# Mutating a nanobody against an ArsR family regulator

The target is an ArsR family transcriptional regulator from Cupriavidus, or possibly one domain of it. The site is mostly helical and combines a leucine- and alanine-rich surface with several acidic residues.

Target sequence: MADDDNQSDDSNRNEDADDDLDPVLGAILQTLWDHTRSVAAQPEAAAKDLSLARLSKRASVQMSVLRRMLTQLSEADLVVTAMEEDGRGTARLTEEGEALCGQLFGEGEEGQDNQTVH

Starting nanobody (VHH) sequence: QVQLVESGGGVVQPGRSLRLSCAASGFSSIIVRSGWYRQAPGKQRELVARIGFPIGRTNYADSVKGRFTISRDNSKNTMYLQMNSLKPEDTAVYYCAALFLSEGFSLSEHWGQGTQVTVSS

Co-folded model of the target and the binder:
């Protein structure tokens, strides 16, 4: 067949591999935003900082990718992280990160369905 | 596509001031942050100042703190660098750069062409 997906095209479709962006970054930001709103709604029920273990699980992102993305977000002043050498740590949005996520996700007030915000 | 255009460079005597401008156009993405970088001949490019766009938090290189001020005008999609008390060591090509977030959550960085700043007696 003429559509052998010749080997030279691999680089065009997989260039994301150098930054691990797109759906992973969106999932991380969405998860941090959901946590921020949950803390604001019930400040006694949850800590402001979200553990990396919970962030990894909720965003469905492997820890190694998560840590790299969080480093990029921290350099952009969108998150604050506290990372330990043993792999434990926490993250939260900065004021700039909260404002950005509000622009990206905050219009959900008109589309609030079934208490997805906690 | 995205264009960043710097202006305001020139030749000035030590102790004088200049104001650089960076106008952004041609984008449908969100600006996350922007900044000024500089490169002197034979040296590596270095960060001068950075500003976040949603709130406007700033960060400065130690060598320019207290002398330079970064700011932005959201209504014009323009960023500024006010450079006071200029010194010969501030001589460099100054570049503006901005980090954009696309609808697909892709981060991309774009750079201007650069504007020359020369401080000499």
């Amino acid at each position: 067949m003429a559509d052998d997906d010749n080997q030279s095209d691999d680089s065009n479709r997989n260039e994301d591999a150098d930054d691990d962006l797109d759906p992973v970054l969106g999932a991380i930001l969405q998860t941090l935003w959901d946590h921020t709103r949950s803390v604001a709604a019930q400040p006694e029920a949850a800590a402001k900082d979200l553990s990396l273990a919970r962030l990894s699980k909720r965003a469905s992102v492997q820890m190694s990718v998560l840590r790299r993305m969080l480093t990029q977000l921290s350099e952009a002043d969108l998150v604050v992280t506290a990372m330990e050498e043993d792999g434990r740590g926490t993250a939260r949005l900065t004021e700039e990160g909260e404002a950005l996520c509000g622009q990206l996700f905050g219009e959900g007030e008109e589309g609030q369905d079934n208490q997805t915000v906690h | 596509q995205v264009q960043l255009v710097e202006s305001g460079g020139g030749v000035v005597q030590p102790g004088r001031s200049l104001r650089l401008s960076c106008a952004a156009s041609g984008f449908s993405s969100i600006i996350v942050r922007s900044g000024w970088y500089r490169q002197a001949p034979g040296k590596q490019r270095e960060l001068v100042a950075r500003i976040g766009f949603p709130i406007g938090r700033t960060n400065y290189a130690d060598s320019v703190k207290g002398r330079f001020t970064i700011s932005r005008d959201n209504s014009k999609n323009t960023m500024y660098l006010q450079m006071n008390s200029l010194k010969p060591e501030d001589t460099a090509v100054y570049y503006c750069a901005a980090l954009f977030l696309s609808e697909g959550f892709s981060l991309s960085e774009h750079w201007g062409q650069g504007t020359q700043v020369t401080v000499s007696s």

Residues are numbered sequentially along each chain, not by an antibody scheme. All structures and binding effects are computed rather than measured.

At the start, the binder's CDR1 residues I30, V32 and R33 lie against target A76, L78, L100 and L104. CDR2 mainly covers target E95, E96, A99 and L100, while CDR3 reaches from target L100 and L104 to L25. Each mutant is made from the best design so far, called the reference, and compared with it.

## V32I and I55A

The V32I/I55A mutant shows greatly reduced predicted binding. In the reference, binder V32 touches target L78, while I55 rests on target E95, E96 and A99. The mutant cannot be placed reliably. Shortening I55 may remove useful surface, but neither mutation is isolated. The starting design remains the reference.

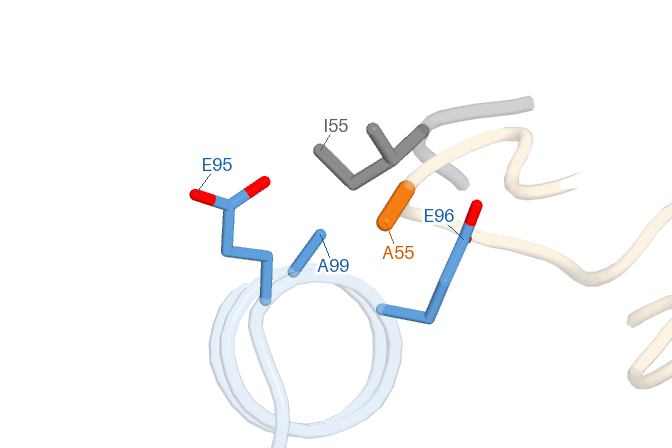
I55A is overlaid on the earlier pose, with the old side chain gray, the new one orange, and target E95, E96 and A99 blue. Each close-up shows one of several predicted models, with close polar atoms joined by dashes; the description keeps to bonds found in a majority of the models.

## V32I and P54L

If V32I/P54L is tested, it is predicted to come out ahead of the reference. Binder I32 keeps target L78 and also reaches L100. L54 retains proline's contacts with target A99 and L100, and adds packing and a backbone hydrogen bond to E96. Unlike proline, leucine has a backbone NH to donate, which may suit this acidic neighbor. Binder R50 loses its hydrogen bond to target E75. Both mutations are carried forward and share the credit.

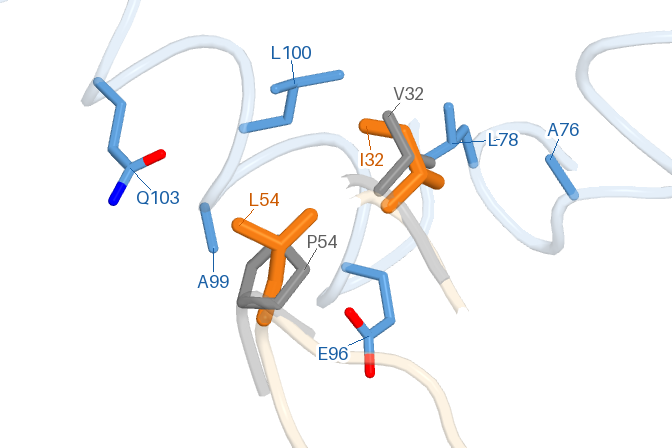
P54L and V32I are shown with target L78, E96, A99 and L100.

## G52R

The predicted effect of G52R on binding is detrimental. Binder G52 only grazes target E96, whereas arginine lies against it and forms a salt bridge with target D77. A backbone hydrogen bond to E96 also passes from binder G56 to F53. The contacts do not explain the loss, though confining a long, charged side chain may be costly. G52 stays.

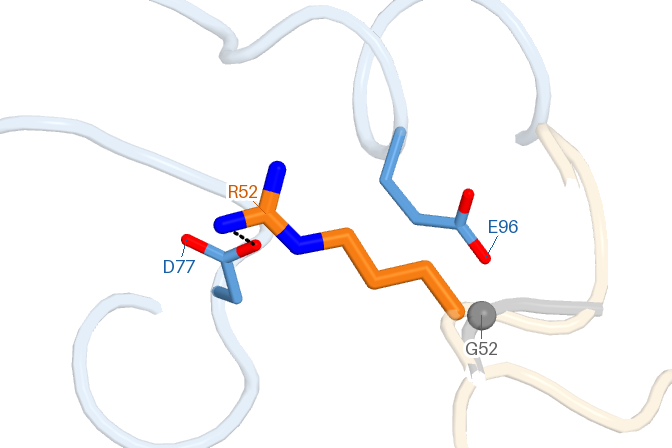
G52R is shown with target D77 and E96, the old binder overlaid on the new pose.

## L54P and I55L

Incorporating L54P and I55L is expected to reduce affinity sharply. Both reference residues hydrogen-bond to target E96 through their backbones, and the mutant has no dependable bound structure. Proline removes an NH and leucine moves the side-chain branch, so either could disturb the loop. Neither is kept.

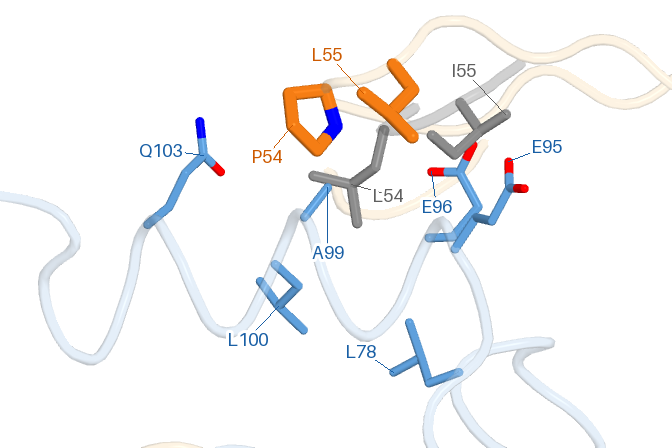
L54P and I55L are shown near target E95, E96, A99 and L100.

## I55A and F105G

The I55A/F105G mutant shows much weaker modelled binding. In the reference, binder I55 covers target E95, E96 and A99, and binder F105 meets target L25, G26, L104 and the target's own F105. Trimming both plausibly weakens CDR2 and CDR3 together, and no convincing complex emerges. The reference stands.

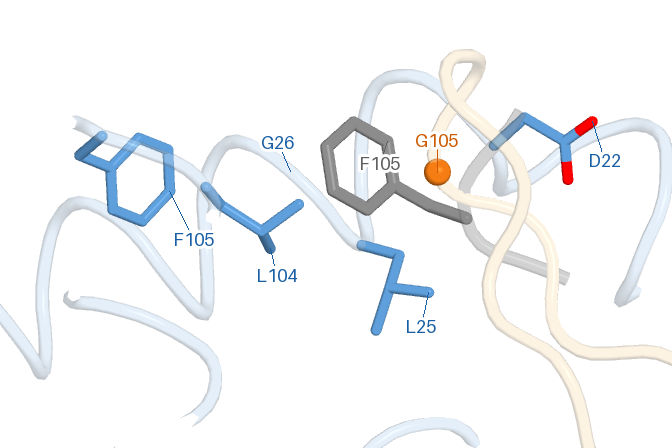
Binder F105G is shown with target D22, L25, G26, L104 and F105.

## G52A and E103R

If G52A/E103R is tested, it is expected to outperform the reference. The methyl of binder A52 settles against target E96, which glycine hardly reaches. Binder F53 replaces G56 in hydrogen-bonding to E96, and I30 gains target Q103. Neither residue at binder position 103 makes a lasting contact, although positive charge may suit this acidic target at a distance. Their contributions cannot be separated, and both enter the reference.

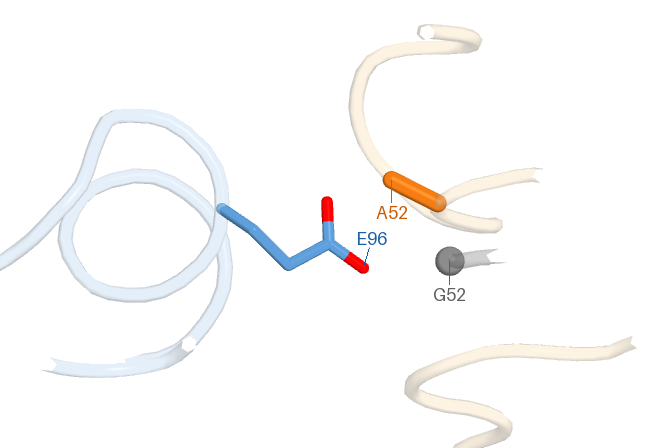
G52A is shown beside target E96.

## A52G and I55A

The computed effect of A52G with I55A is strongly detrimental. The pair removes the binder's methyl against target E96 and shortens the side chain lying on E95 and E96. No reliable placement results, perhaps because CDR2 offers too little surface to this helix. Both mutations are dropped.

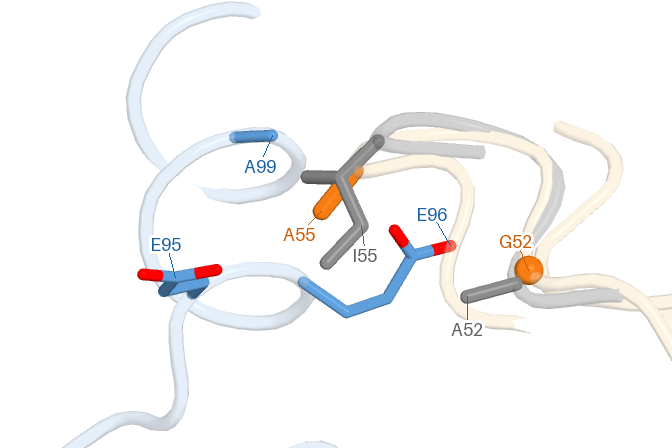
I55A and A52G are overlaid on the earlier pose near target E95, E96 and A99.

## L107W

Incorporating L107W is predicted to reduce affinity. Binder L107 only brushes target A76, while tryptophan contacts L73, A76 and L78, and the nanobody shifts. Making room for the large ring may compromise the fit elsewhere, so extra local contact need not improve an interface. L107 stays.

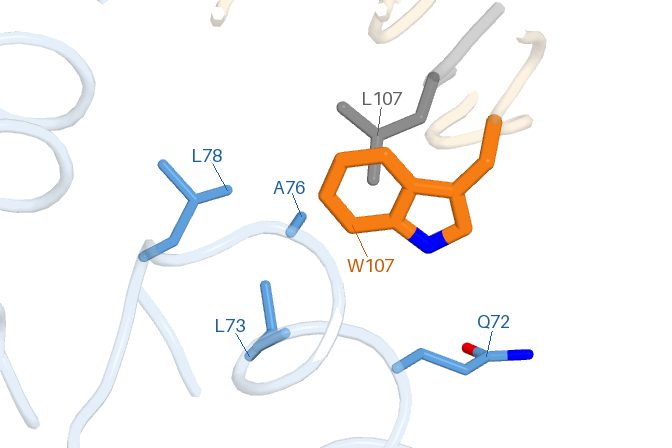
L107W is shown with target Q72, L73, A76 and L78.

## I30S and I55N

The I30S/I55N mutant shows far poorer predicted binding. In the reference, binder I30 lies against target L100, Q103 and L104, and I55 against E95 and E96. Polar replacements cost more to remove from water, which may explain why the mutant finds no clear binding position. The reference is unchanged.

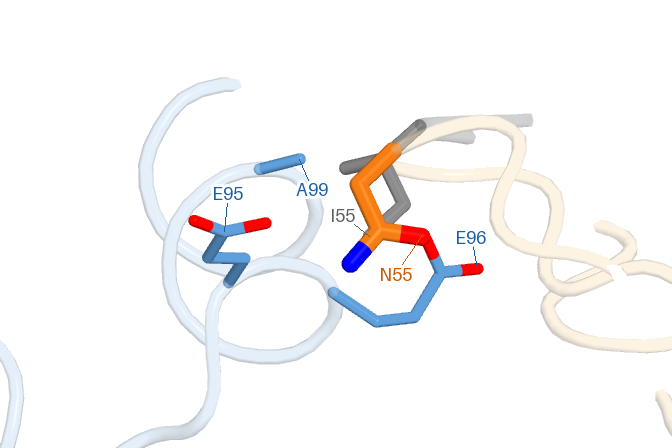
I55N is overlaid on the earlier pose beside target E95, E96 and A99.

## R33K and I55L

If R33K/I55L is tested, it is expected to fall behind the reference. Binder K33 preserves the hydrogen bond to the target E75 backbone and adds contact with A76. L55 adds target A99, and binder F105 gains D22. However, binder F53 loses its hydrogen bond to target E96, and L54 its packing there. Those losses may outweigh the gains, and neither mutation is kept.

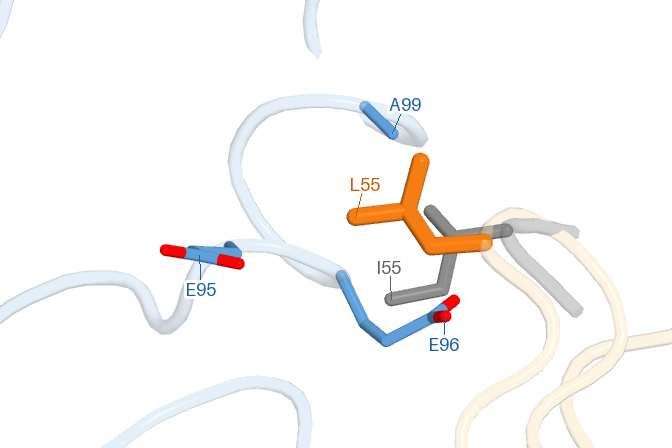
I55L is shown with target E95, E96 and A99.

## I30S and I55H

The modelled effect of I30S with I55H is severely detrimental. Serine again replaces the binder's isoleucine beside target L100 and L104, while histidine puts a polar ring where I55 meets target E95 and E96. Lost hydrophobic packing is a plausible cause, but there is no trustworthy complex to inspect. Both isoleucines stay.

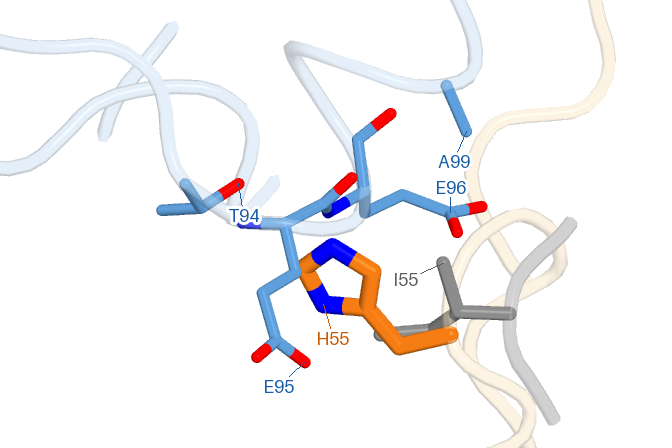
I55H is overlaid on the earlier pose near target T94, E95, E96 and A99.

## F53L and I55L

Incorporating F53L and I55L is predicted to lower affinity greatly. Binder F53 and I55 both make backbone hydrogen bonds to target E96, and the mutant's placement is uncertain. Side chains help set backbone geometry, so even these conservative changes may misalign the loop. The reference stands.

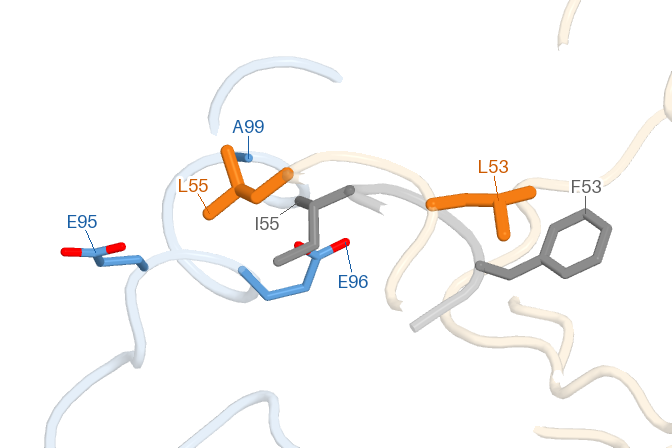
I55L and F53L are shown with target E95, E96 and A99.

## L54K

The L54K mutant shows a large drop in computed binding. Binder L54 sits against target E96, A99 and L100, and with lysine no credible complex is found. Although E96 offers an opposite charge, this single mutation suggests that nonpolar packing with A99 and L100 matters more. L54 is retained.

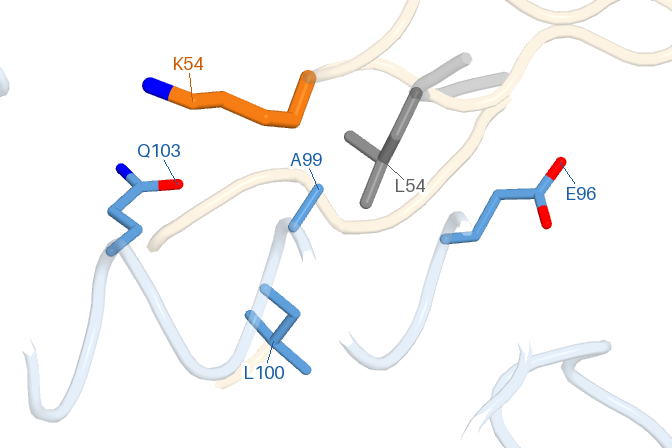
L54K is shown with target E96, A99, L100 and Q103.

## I32Y and S106K

If I32Y/S106K is tested, it is predicted to finish far behind the reference. Binder I32 fits against target L78 and L100, while S106 has no persistent partner. The mutant has no well-defined pose. Tyrosine may be too bulky here, though an effect of lysine on CDR3 cannot be excluded. Neither is adopted.

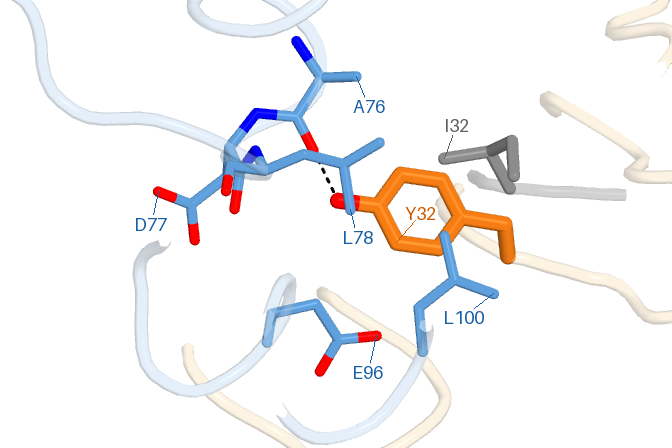
I32Y is shown with target A76, D77, L78, E96 and L100.

## L101F

The predicted effect of L101F on binding is favorable. Binder L101 touches target L100, whereas phenylalanine spans L25, L100 and L104, probably filling this hydrophobic patch better. The nanobody also shifts. Binder R103 gains target L21 and a backbone-to-backbone hydrogen bond with D22, binder F105 exchanges target G26 for M69, and I30 releases target Q103 and L104. The benefit may include this rearrangement, and L101F joins the reference.

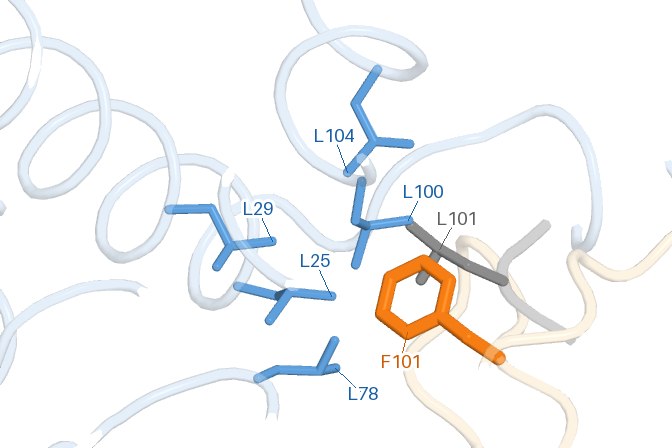
L101F is shown among target L25, L29, L78, L100 and L104.

## L54K and F105G

Incorporating L54K and F105G is expected to cut affinity steeply. Binder L54 adjoins target E96, A99 and L100, and binder F105 now rests on target L25, M69, Q72 and L73. The mutant cannot be positioned with confidence. Because L54K alone is already very damaging in the previous reference, the cost of losing the ring is unclear. Both are discarded.

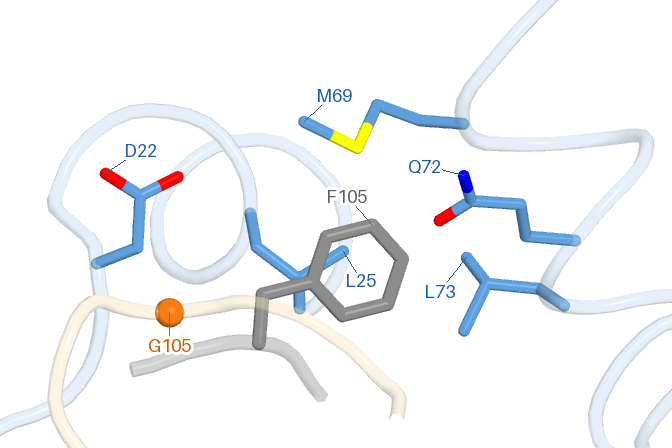
Binder F105G is shown with target D22, L25, M69, Q72 and L73.

## F101L and G104S

The F101L/G104S mutant shows reduced modelled binding. Binder L101 keeps target L100 but loses L25 and L104, while S104, like glycine, only skims target D22. Binder R103 also loses target L21, and binder F105 loses M69 and Q72. This agrees with the benefit of L101F, although serine may contribute. The reference is retained.

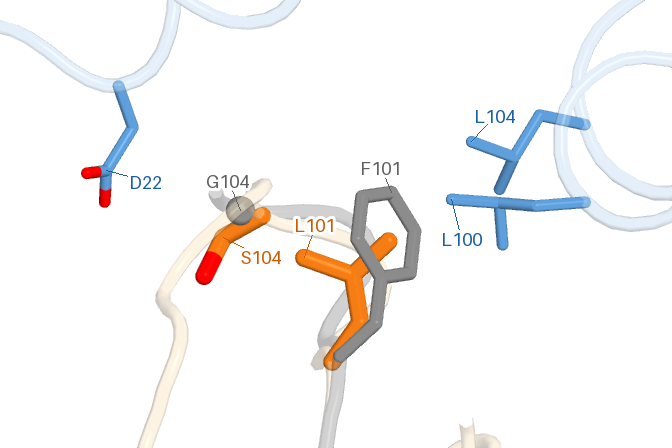
F101L and G104S are shown with target D22, L100 and L104, the old binder overlaid on the new pose.

## F53V and L107N

If F53V/L107N is tested, it is expected to trail the reference. Binder V53 keeps the backbone hydrogen bond to target E96, but N107 only grazes target Q72 and A76, where leucine makes steady contact. Binder F101 gains target L21 and L29, while I32 loses L100 and binder F105 loses L25 and L73. Looser packing may explain the result, and neither mutation is kept.

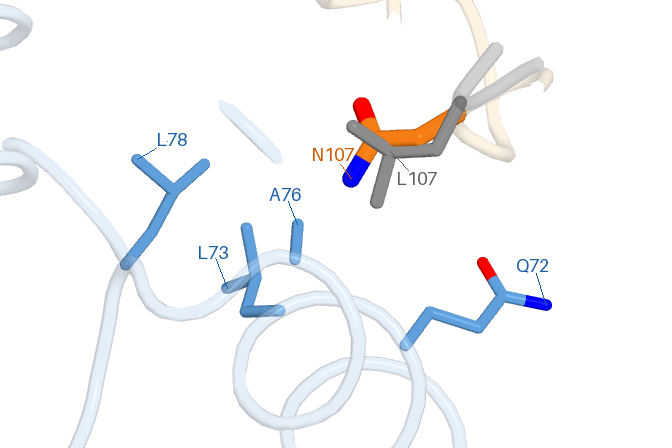
L107N is shown with target Q72, L73, A76 and L78.

## I55A and L107N

The computed effect of I55A with L107N is detrimental. Binder A55 preserves the contact with target E95 and the backbone hydrogen bond to E96, so alanine can support a bound pose in this background. N107 scarcely reaches target A76, and I32 loses target L100, although A52 gains E96. Both L107N mutants lose similar packing, which suggests a role for asparagine without isolating it. The reference stands.

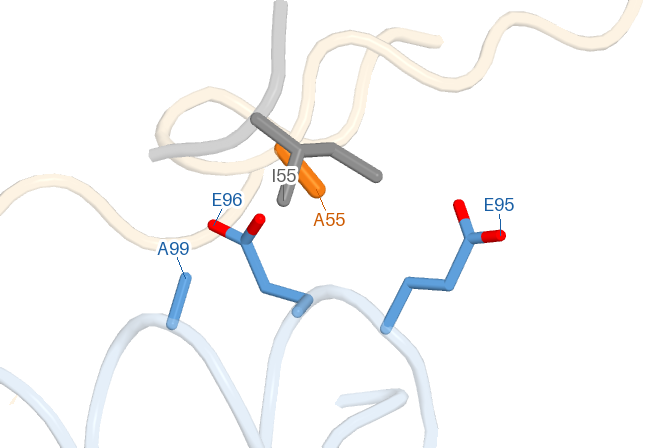
I55A is shown with target E95, E96 and A99.

## The design with V32I, G52A, P54L, L101F and E103R

The best design is the reference established by L101F. It is predicted to bind far better than the start, with moderate confidence in its modelled interface.

Final sequence: QVQLVESGGGVVQPGRSLRLSCAASGFSSIIIRSGWYRQAPGKQRELVARIAFLIGRTNYADSVKGRFTISRDNSKNTMYLQMNSLKPEDTAVYYCAALFFSRGFSLSEHWGQGTQVTVSS

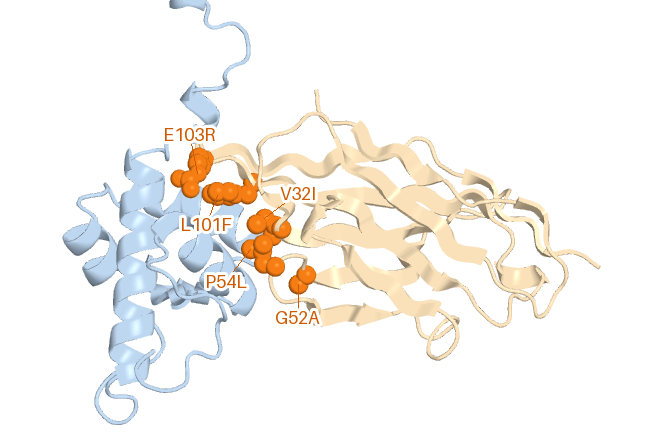
The whole final complex is shown with the target pale blue, the binder pale orange and side chains that differ from the start as orange spheres.

## What this target wants from a binder

The predictions favor a CDR2 whose backbone at positions 53 to 55 hydrogen-bonds to target E96, supported by nonpolar side chains: a small alanine at 52, phenylalanine at 53, leucine at 54 and isoleucine at 55. Every mutant that changes I55 falls behind, but each carries a second mutation, so that preference is inferred.

On the target's hydrophobic surface, the favored binder has isoleucines at 30 and 32, phenylalanines at 101 and 105, and leucine at 107. Of these, F101 has the clearest evidence of a gain. Binder R33 and R57 form salt bridges with target D77 and E95, respectively, and R103 lies along target D19, L21 and L104.

The predictions argue against arginine at binder position 52, lysine at 54 and tryptophan at 107. Paired mutations also cast doubt on proline at 54, tyrosine at 32, glycine at 105 and polar residues at 30, 55 and 107. Despite the site's acidity, they favor well-fitted nonpolar side chains at its center, with positive charge kept toward the edges.